# Side chains at the interface of a minibinder and a Pseudomonas DUF2591 protein

The target is a DUF2591 domain-containing protein from Pseudomonas.

Target sequence: MHELIEVPAAHLAGEALAWAVGEIEGVELSLDGPRDYLTDWRVYYRRGGQVVSRIERYNPQEDWALGGPLADRHCKSFGHNKHIGADGEWRTFAYKDGPLLMRLAGGDSILVALCRAIVLLHRGETVQVPKVLVGGGL

Starting binder sequence: SFRELYRIGMLESKELNEKAYNMRRKAFLASVKRDGFFPLSPEQEKEYQELEGMKQDIAAAQALIDELAQ

Structure prediction before any mutation:
Amino acid sequence: MHELIEVPAAHLAGEALAWAVGEIEGVELSLDGPRDYLTDWRVYYRRGGQVVSRIERYNPQEDWALGGPLADRHCKSFGHNKHIGADGEWRTFAYKDGPLLMRLAGGDSILVALCRAIVLLHRGETVQVPKVLVGGGL
Amino acid sequence: SFRELYRIGMLESKELNEKAYNMRRKAFLASVKRDGFFPLSPEQEKEYQELEGMKQDIAAAQALIDELAQ
Repeated sequence: MHELIEVPAAHLAGEALAWAVGEIEGVELSLDGPRDYLTDWRVYYRRGGQVVSRIERYNPQEDWALGGPLADRHCKSFGHNKHIGADGEWRTFAYKDGPLLMRLAGGDSILVALCRAIVLLHRGETVQVPKVLVGGGL
Repeated sequence: SFRELYRIGMLESKELNEKAYNMRRKAFLASVKRDGFFPLSPEQEKEYQELEGMKQDIAAAQALIDELAQ
């Protein structure tokens, strides 16, 4: 059991952002902590079917194989402008129906912006995340 | 150009958000009027917050659209 803390969706990054997205997507998440050569907690998920499954990194904020399908399902548009770069150069609208709600978020990359938009859309301005995922990299 | 493509896409998203905002705002104001402008219910408070978020995002999108039109 991991202690949760409240973090602004617009400031989520790294493993905390990955965890928040995975919870929204309903992915079977697990956390694995520091050991020998690893100093940080990391987010993993179970991938596979009924016959074969495996544990892999869940990092849609940095892995296009994970983040691309999220963009396809959740996003309407992307914008990029170097002059807005103080808080990240990318913006994206994420959307959901029933009723229609669209939220805009930003980030230093397309994947970070889209992941933040998804969290903002489904959880609001703040979100509960495991404290261990925030301590070193927020 | 990429700037024009980004601008058009962002404009379409903003306009869709505006249509949703206007429709939901009208329904929200009708509910508040029907209830006599007493303290908002939890459901009304949630809707108010979502409407405020949509309004903020529409403004931010417009600023980006204007900048991309340069």

All structures here are computed, and every effect on binding is a prediction drawn from the modelled interface, not a measurement.

## Helix 1 and the target's nonpolar side chains

The first mutant has isoleucine in place of the binder's Ala20, and it is predicted to weaken binding greatly relative to the starting design. Alanine rests against the target's Leu100, whereas the mutant cannot be placed reliably on the target. A branched side chain may be hard to accommodate in this particular sequence, but there are no new contacts to check that against.

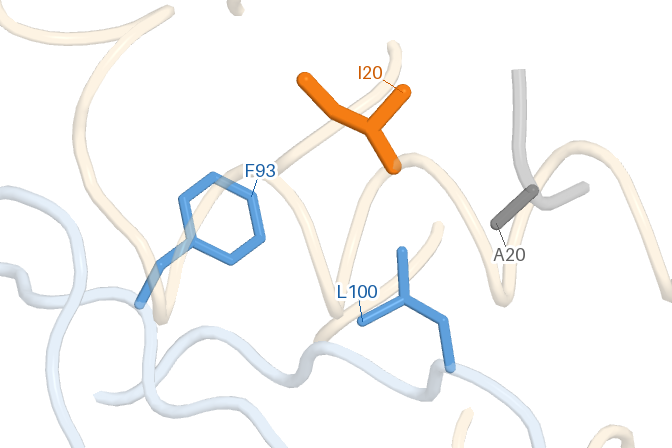
Isoleucine in place of Ala20, overlaid on the earlier pose, with the old side chain gray, the new one orange and the target's Phe93 and Leu100 blue. Only one of the repeated predictions is pictured each time, with dashes for its possible hydrogen bonds; a bond that most other predictions lack is treated as absent in the text.

With alanine in place of Asn17, the binder far outperforms the starting design in silico. Asparagine lies against the target's Met102, while alanine touches both Met102 and Phe93. A methyl group probably suits this greasy spot better than an amide that needs hydrogen-bond partners. Elsewhere, binder Glu50 gains a salt bridge to target Arg103, and binder Arg24 loses its hydrogen bond to the target's Leu100 backbone. Ala17 is carried forward.

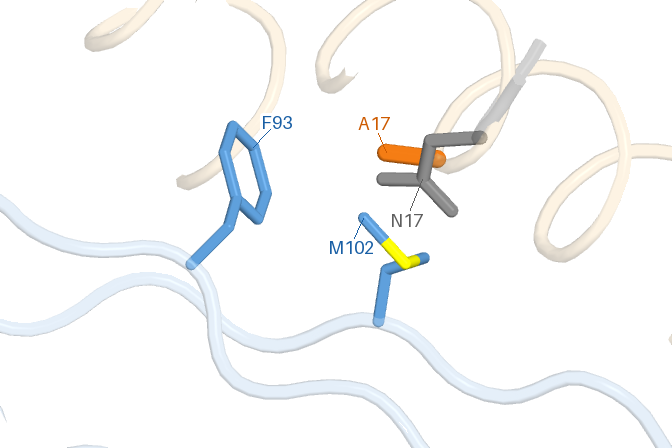
Alanine in place of Asn17, beside target Phe93 and Met102.

Isoleucine in place of Met10 underperforms the best design so far in silico. It keeps methionine's contacts with the target's Phe78 and Phe93 and adds Gly79, but binder Ala17 leaves Phe93 and binder Glu50 loses its salt bridge. Branching near the backbone may shift how the helix sits, so methionine stays.

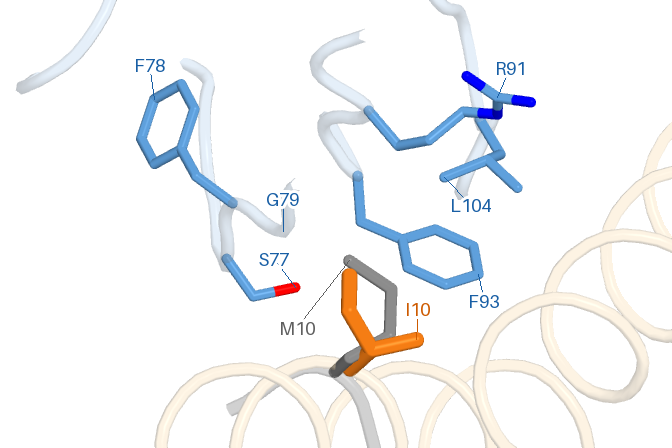
Isoleucine in place of Met10, with target Phe78, Gly79 and Phe93.

The next mutant combines glycine in place of Ala17 with serine in place of Met54, and the calculation strongly disfavors it. No dependable complex emerges. Ala17 normally meets the target's Phe93 and Met102, and Met54, on helix 2, covers the target's Leu101. Both substitutions remove nonpolar surface and could loosen a helix, so the blame cannot be assigned.

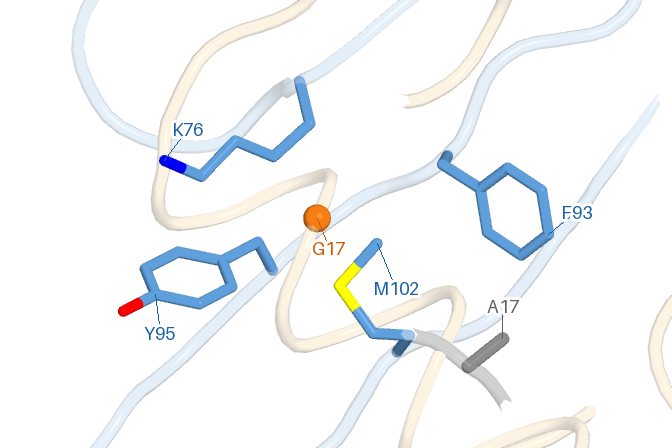
Glycine in place of Ala17, overlaid on the earlier pose near target Phe93, Tyr95 and Met102.

Valine in place of Arg24 is predicted to weaken binding sharply. In the best design so far, this arginine lies along the target's Leu101; with valine, the binder's placement becomes uncertain. Valine's shorter reach and its lower preference for helices could both contribute.

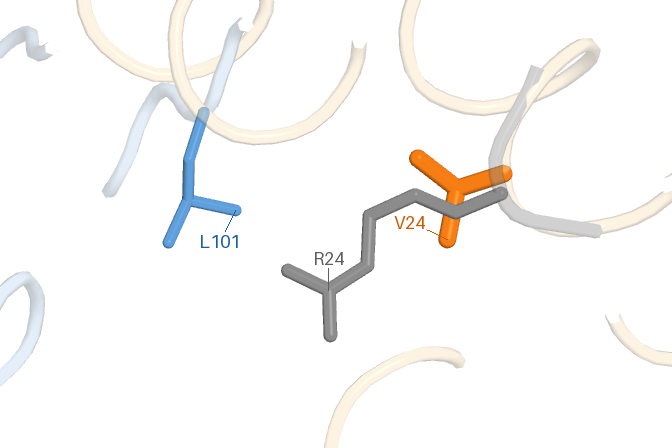
Valine in place of Arg24, superimposed on the earlier pose beside target Leu101.

Serine in place of Met10, together with isoleucine in place of Met54, underperforms badly in silico. The binder's Met10 contacts target Phe78 and Phe93, and its Met54 contacts target Leu101, but the mutant finds no convincing position. Long, flexible side chains may matter at either site, and the pair does not tell us which.

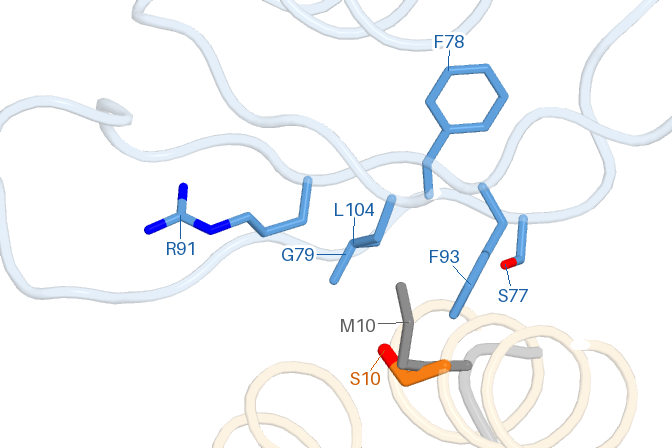
Serine in place of Met10, overlaid on the earlier pose near target Phe78, Phe93 and Leu104.

## Around the target's Arg103, Glu125 and Leu100

Aspartate in place of Gly9 and lysine in place of Glu50 are, as a pair, heavily disfavored by the calculation. Gly9 only grazes the target's Ser77. Glu50 forms a salt bridge with target Arg103 and a hydrogen bond to the backbone of target Glu125, despite that residue's like charge. The mutant has no trustworthy bound structure, and either crowding at position 9 or the reversed charge at position 50 could be responsible.

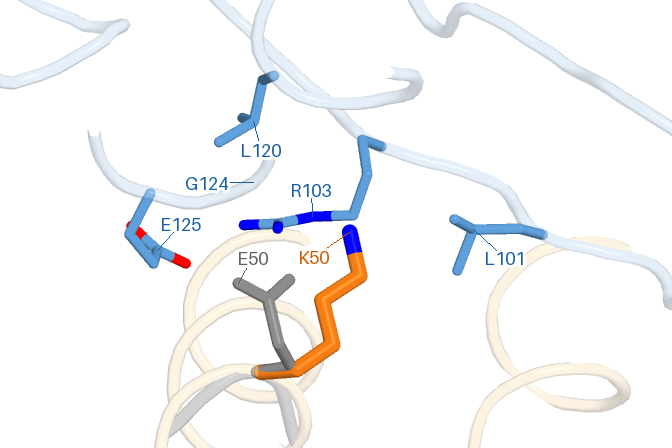
Lysine in place of Glu50, overlaid on the earlier pose near target Leu101, Arg103 and Glu125.

Putting aspartate in place of Gly53 is predicted to weaken binding greatly. The glycine just brushes the target's Arg103 and Glu125, and with aspartate the complex is no longer well defined. Although an acid could pair with Arg103, it may lack room here or be repelled by Glu125.

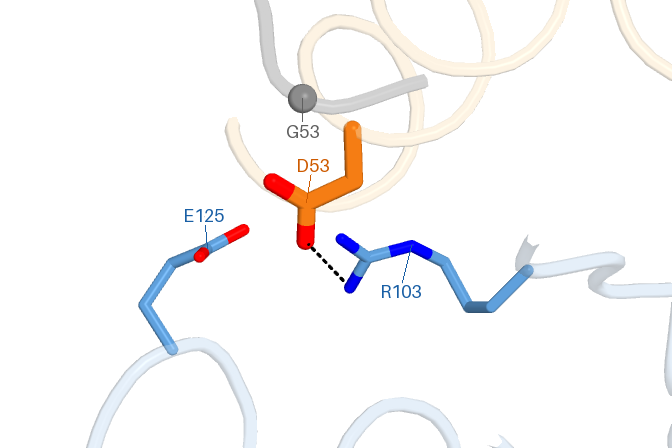
Aspartate in place of Gly53, with target Arg103 and Glu125.

A mutant with isoleucine in place of Ala20 and arginine in place of Gln56 outperforms the best design so far in silico. Where alanine reaches only the target's Leu100, isoleucine also meets Tyr95, Leu101 and Met102. Gln56 has no lasting partner, but arginine forms a salt bridge with target Glu125, albeit close to the positive Arg103. The binder's Arg24 regains its backbone hydrogen bond, while its Glu50 gives up the salt bridge.

Both substitutions are carried forward. The same isoleucine fared poorly in the starting design, so its effect seems to depend on context. Ala17, a helical turn away, may let it settle, or Arg56 may supply the gain; neither explanation is isolated.

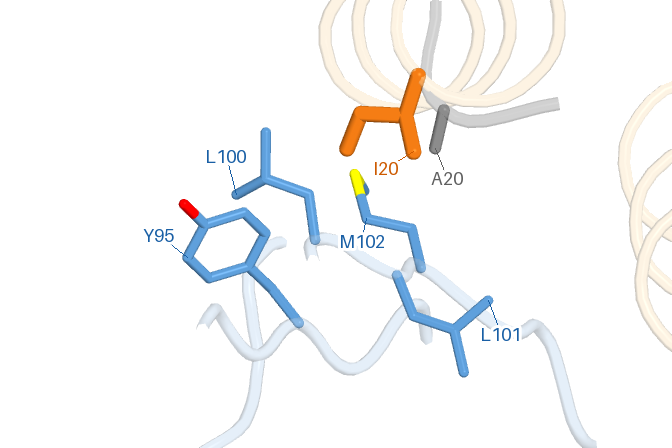
Isoleucine in place of Ala20, among target Tyr95, Leu100, Leu101 and Met102.

## Across the target's strands

Leucine in place of Ala17 is strongly disfavored by the calculation. It touches the same target residues, Phe93 and Met102, while binder Ile20 loses contact with target Leu101. That small change hardly explains so large a drop. Since asparagine also does much worse than alanine, the likeliest reading is that the helix needs a small side chain here to sit close.

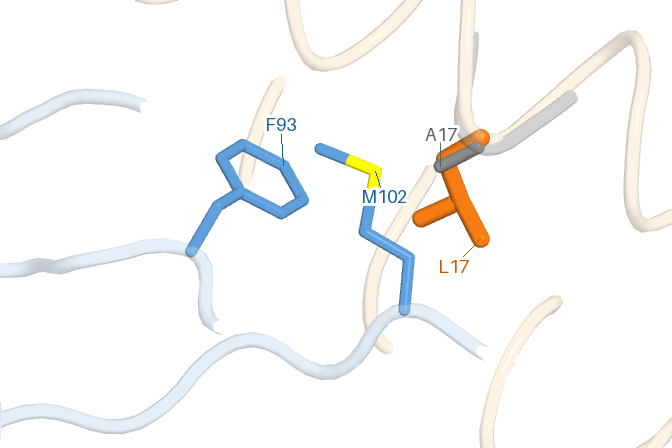
Leucine in place of Ala17, against target Phe93 and Met102.

Glutamine in place of Tyr6 is predicted to strengthen binding. Tyrosine leans on the target's Gly79, His80 and Trp90; glutamine keeps Gly79 and makes a hydrogen bond to the His80 backbone. An available backbone group on this strand may be better served by an amide than by a ring. The binder's Met10, Leu16 and Glu67 also pick up target Ser77, Tyr95 and Lys82, respectively. Gln6 joins the best design so far.

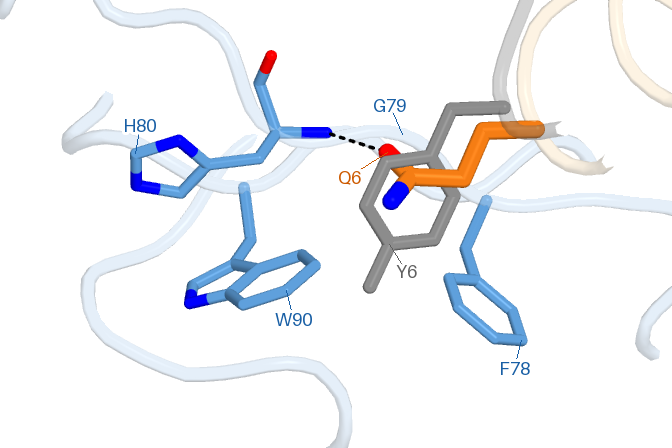
Glutamine in place of Tyr6, with target Gly79, His80 and Trp90.

With leucine in place of Asp57, the binder underperforms severely in silico. Aspartate sits against the target's Arg103 and Leu104, forming a salt bridge with the former and a hydrogen bond to the backbone of the latter. A leucine side chain can make neither bond, which plausibly explains why the mutant has no reliable placement.

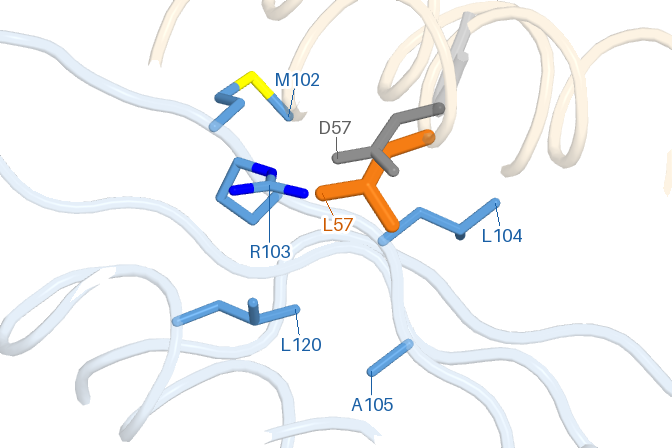
Leucine in place of Asp57, superimposed on the earlier pose near target Arg103 and Leu104.

Histidine in place of Ser13 is predicted to weaken binding substantially. Like serine, it hydrogen-bonds to the target's Ser77 and touches Phe93. The losses lie along the helix, where binder Gln6 leaves target Gly79 and binder Met10 leaves target Ser77 and Phe78. The ring may prop the helix away from the strand.

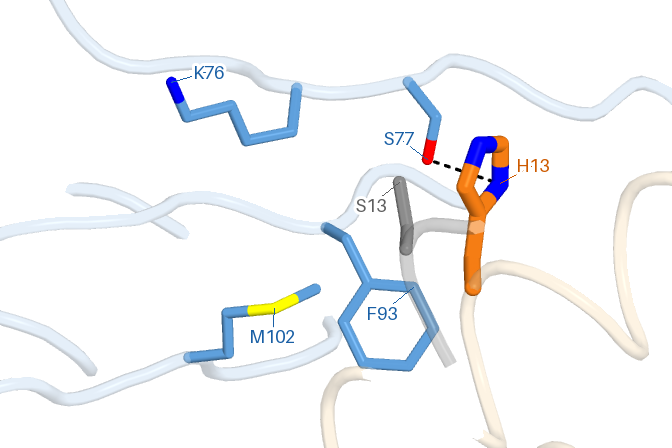
Histidine in place of Ser13, beside target Ser77 and Phe93.

For asparagine in place of Met10, the calculation is strongly unfavorable. Methionine spreads over the target's Ser77, Phe78, Phe93 and Leu104, and asparagine trades that packing for hydrogen bonds to Ser77 and the Phe78 backbone. The binder's Leu16 and Ile20 also lose target Tyr95. The new polar bonds apparently cannot repay the lost nonpolar burial.

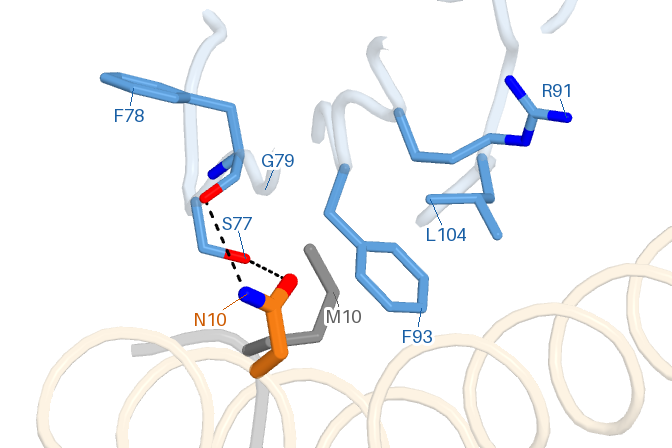
Asparagine in place of Met10, with target Ser77, Phe78, Phe93 and Leu104.

Tryptophan in place of Ile20 underperforms in silico. It retains the contacts with target Tyr95, Leu100 and Met102 and adds Leu101, but binder Leu16 comes off Tyr95. The indole may be taking space at its neighbor's expense, and isoleucine is retained.

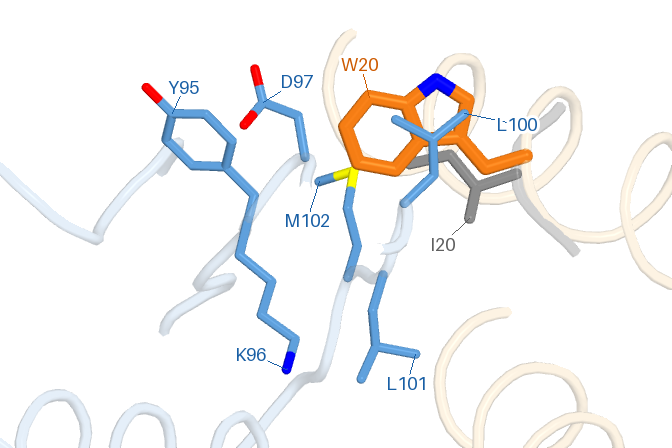
Tryptophan in place of Ile20, among target Tyr95, Leu100, Leu101 and Met102.

On helix 2, phenylalanine in place of Ala61 is predicted to weaken binding greatly. Alanine touches the target's Phe93, and the ring reaches Leu104 as well. Over on helix 1, however, Gln6 loses both target Gly79 and its hydrogen bond to the His80 backbone, and Met10 loses target Ser77. Extra bulk under one helix seems to tilt the other.

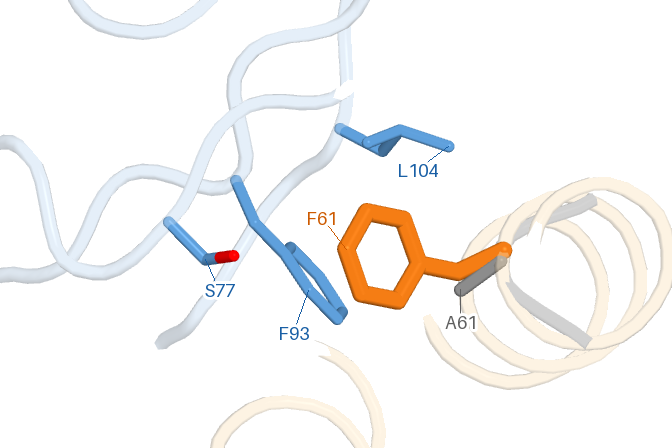
Phenylalanine in place of Ala61, with target Ser77, Phe93 and Leu104.

## The periphery and the target's Lys76 and Ser77

Arginine in place of Gln49 leaves predicted binding essentially unchanged. Neither side chain makes a persistent contact with the target, which fits a position outside the interface. Binder Met23 gains a contact with target Leu100 to no evident benefit, and glutamine stays.

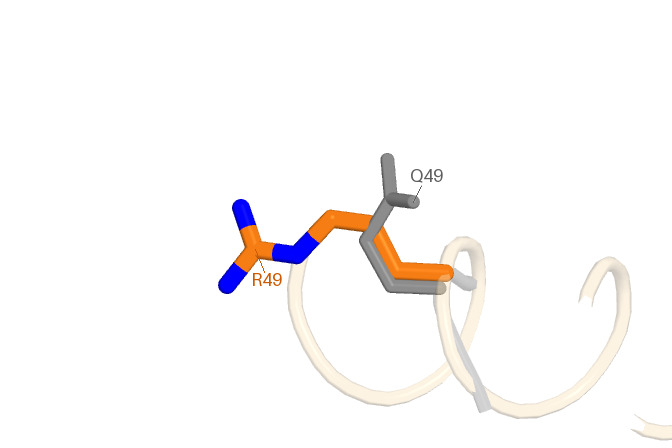
Arginine in place of Gln49, with no target residue near enough to draw.

With methionine in place of Leu16, the mutant performs about as well in silico as the best design so far. Both residues lie against the target's Tyr95 and Met102, and methionine also reaches Lys76. Either nonpolar chain seems to do the job, so the substitution is not carried forward.

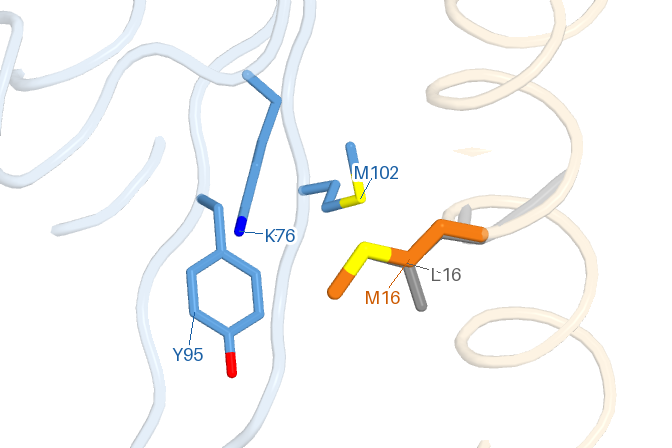
Methionine in place of Leu16, beside target Lys76, Tyr95 and Met102.

Tyrosine in place of Ser13 is heavily disfavored by the calculation. Serine hydrogen-bonds to the target's Ser77 while tucked against Phe93, whereas the tyrosine mutant gives no credible complex. As with histidine, the ring is probably too large for the space.

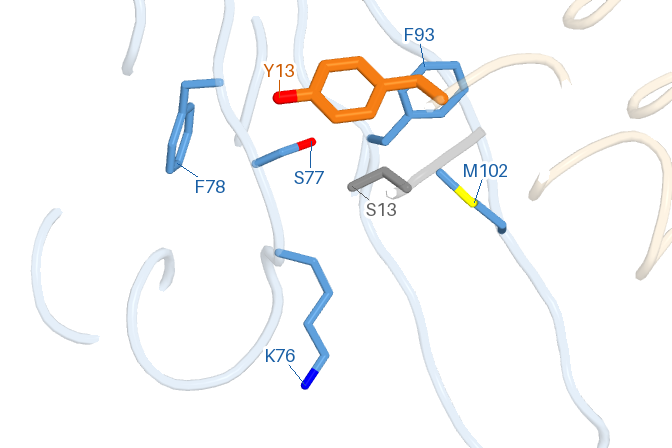
Tyrosine in place of Ser13, overlaid on the earlier pose near target Ser77, Phe78 and Phe93.

## The whole interface and what the target wants

The best design overall has glutamine in place of Tyr6, alanine in place of Asn17, isoleucine in place of Ala20 and arginine in place of Gln56. It far outperforms the starting design in silico, and its interface is modelled with confidence.

Final binder sequence: SFRELQRIGMLESKELAEKIYNMRRKAFLASVKRDGFFPLSPEQEKEYQELEGMKRDIAAAQALIDELAQ

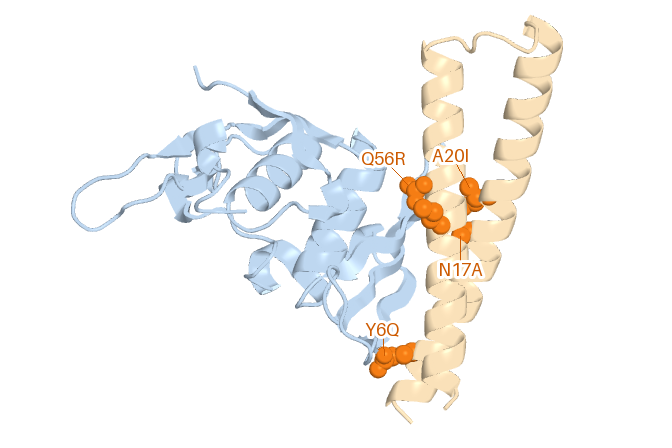
The final complex, with the target pale blue, the binder pale orange and the side chains that differ from the start as orange spheres.

The predictions favor a binder that covers the target's Phe93, Tyr95, Leu100, Met102 and Leu104 with nonpolar side chains of well-matched size. On the binder, that means methionine at position 10, leucine or methionine at 16, and isoleucine at 20 when accompanied by Ala17 and Arg56. Several binder positions facing Phe93 do best small: serine at 13 and alanine at 17 and 61. Binder Met54 covers target Leu101, though it is never varied alone.

Around this patch, the calculation favors glutamine at binder position 6 for the target's His80 backbone, arginine at 24 near the Leu100 backbone, and aspartate at 57 for Arg103 and the Leu104 backbone. Arginine at 56 pairs with target Glu125, although its separate worth is unknown.

The predictions argue against bulk at binder positions 13, 17 and 61, tryptophan at 20, branched or polar residues at 10, valine at 24, aspartate at 53 and loss of the acid at 57. An added local contact is a poor guide on this surface, since it often comes with losses elsewhere along the helices.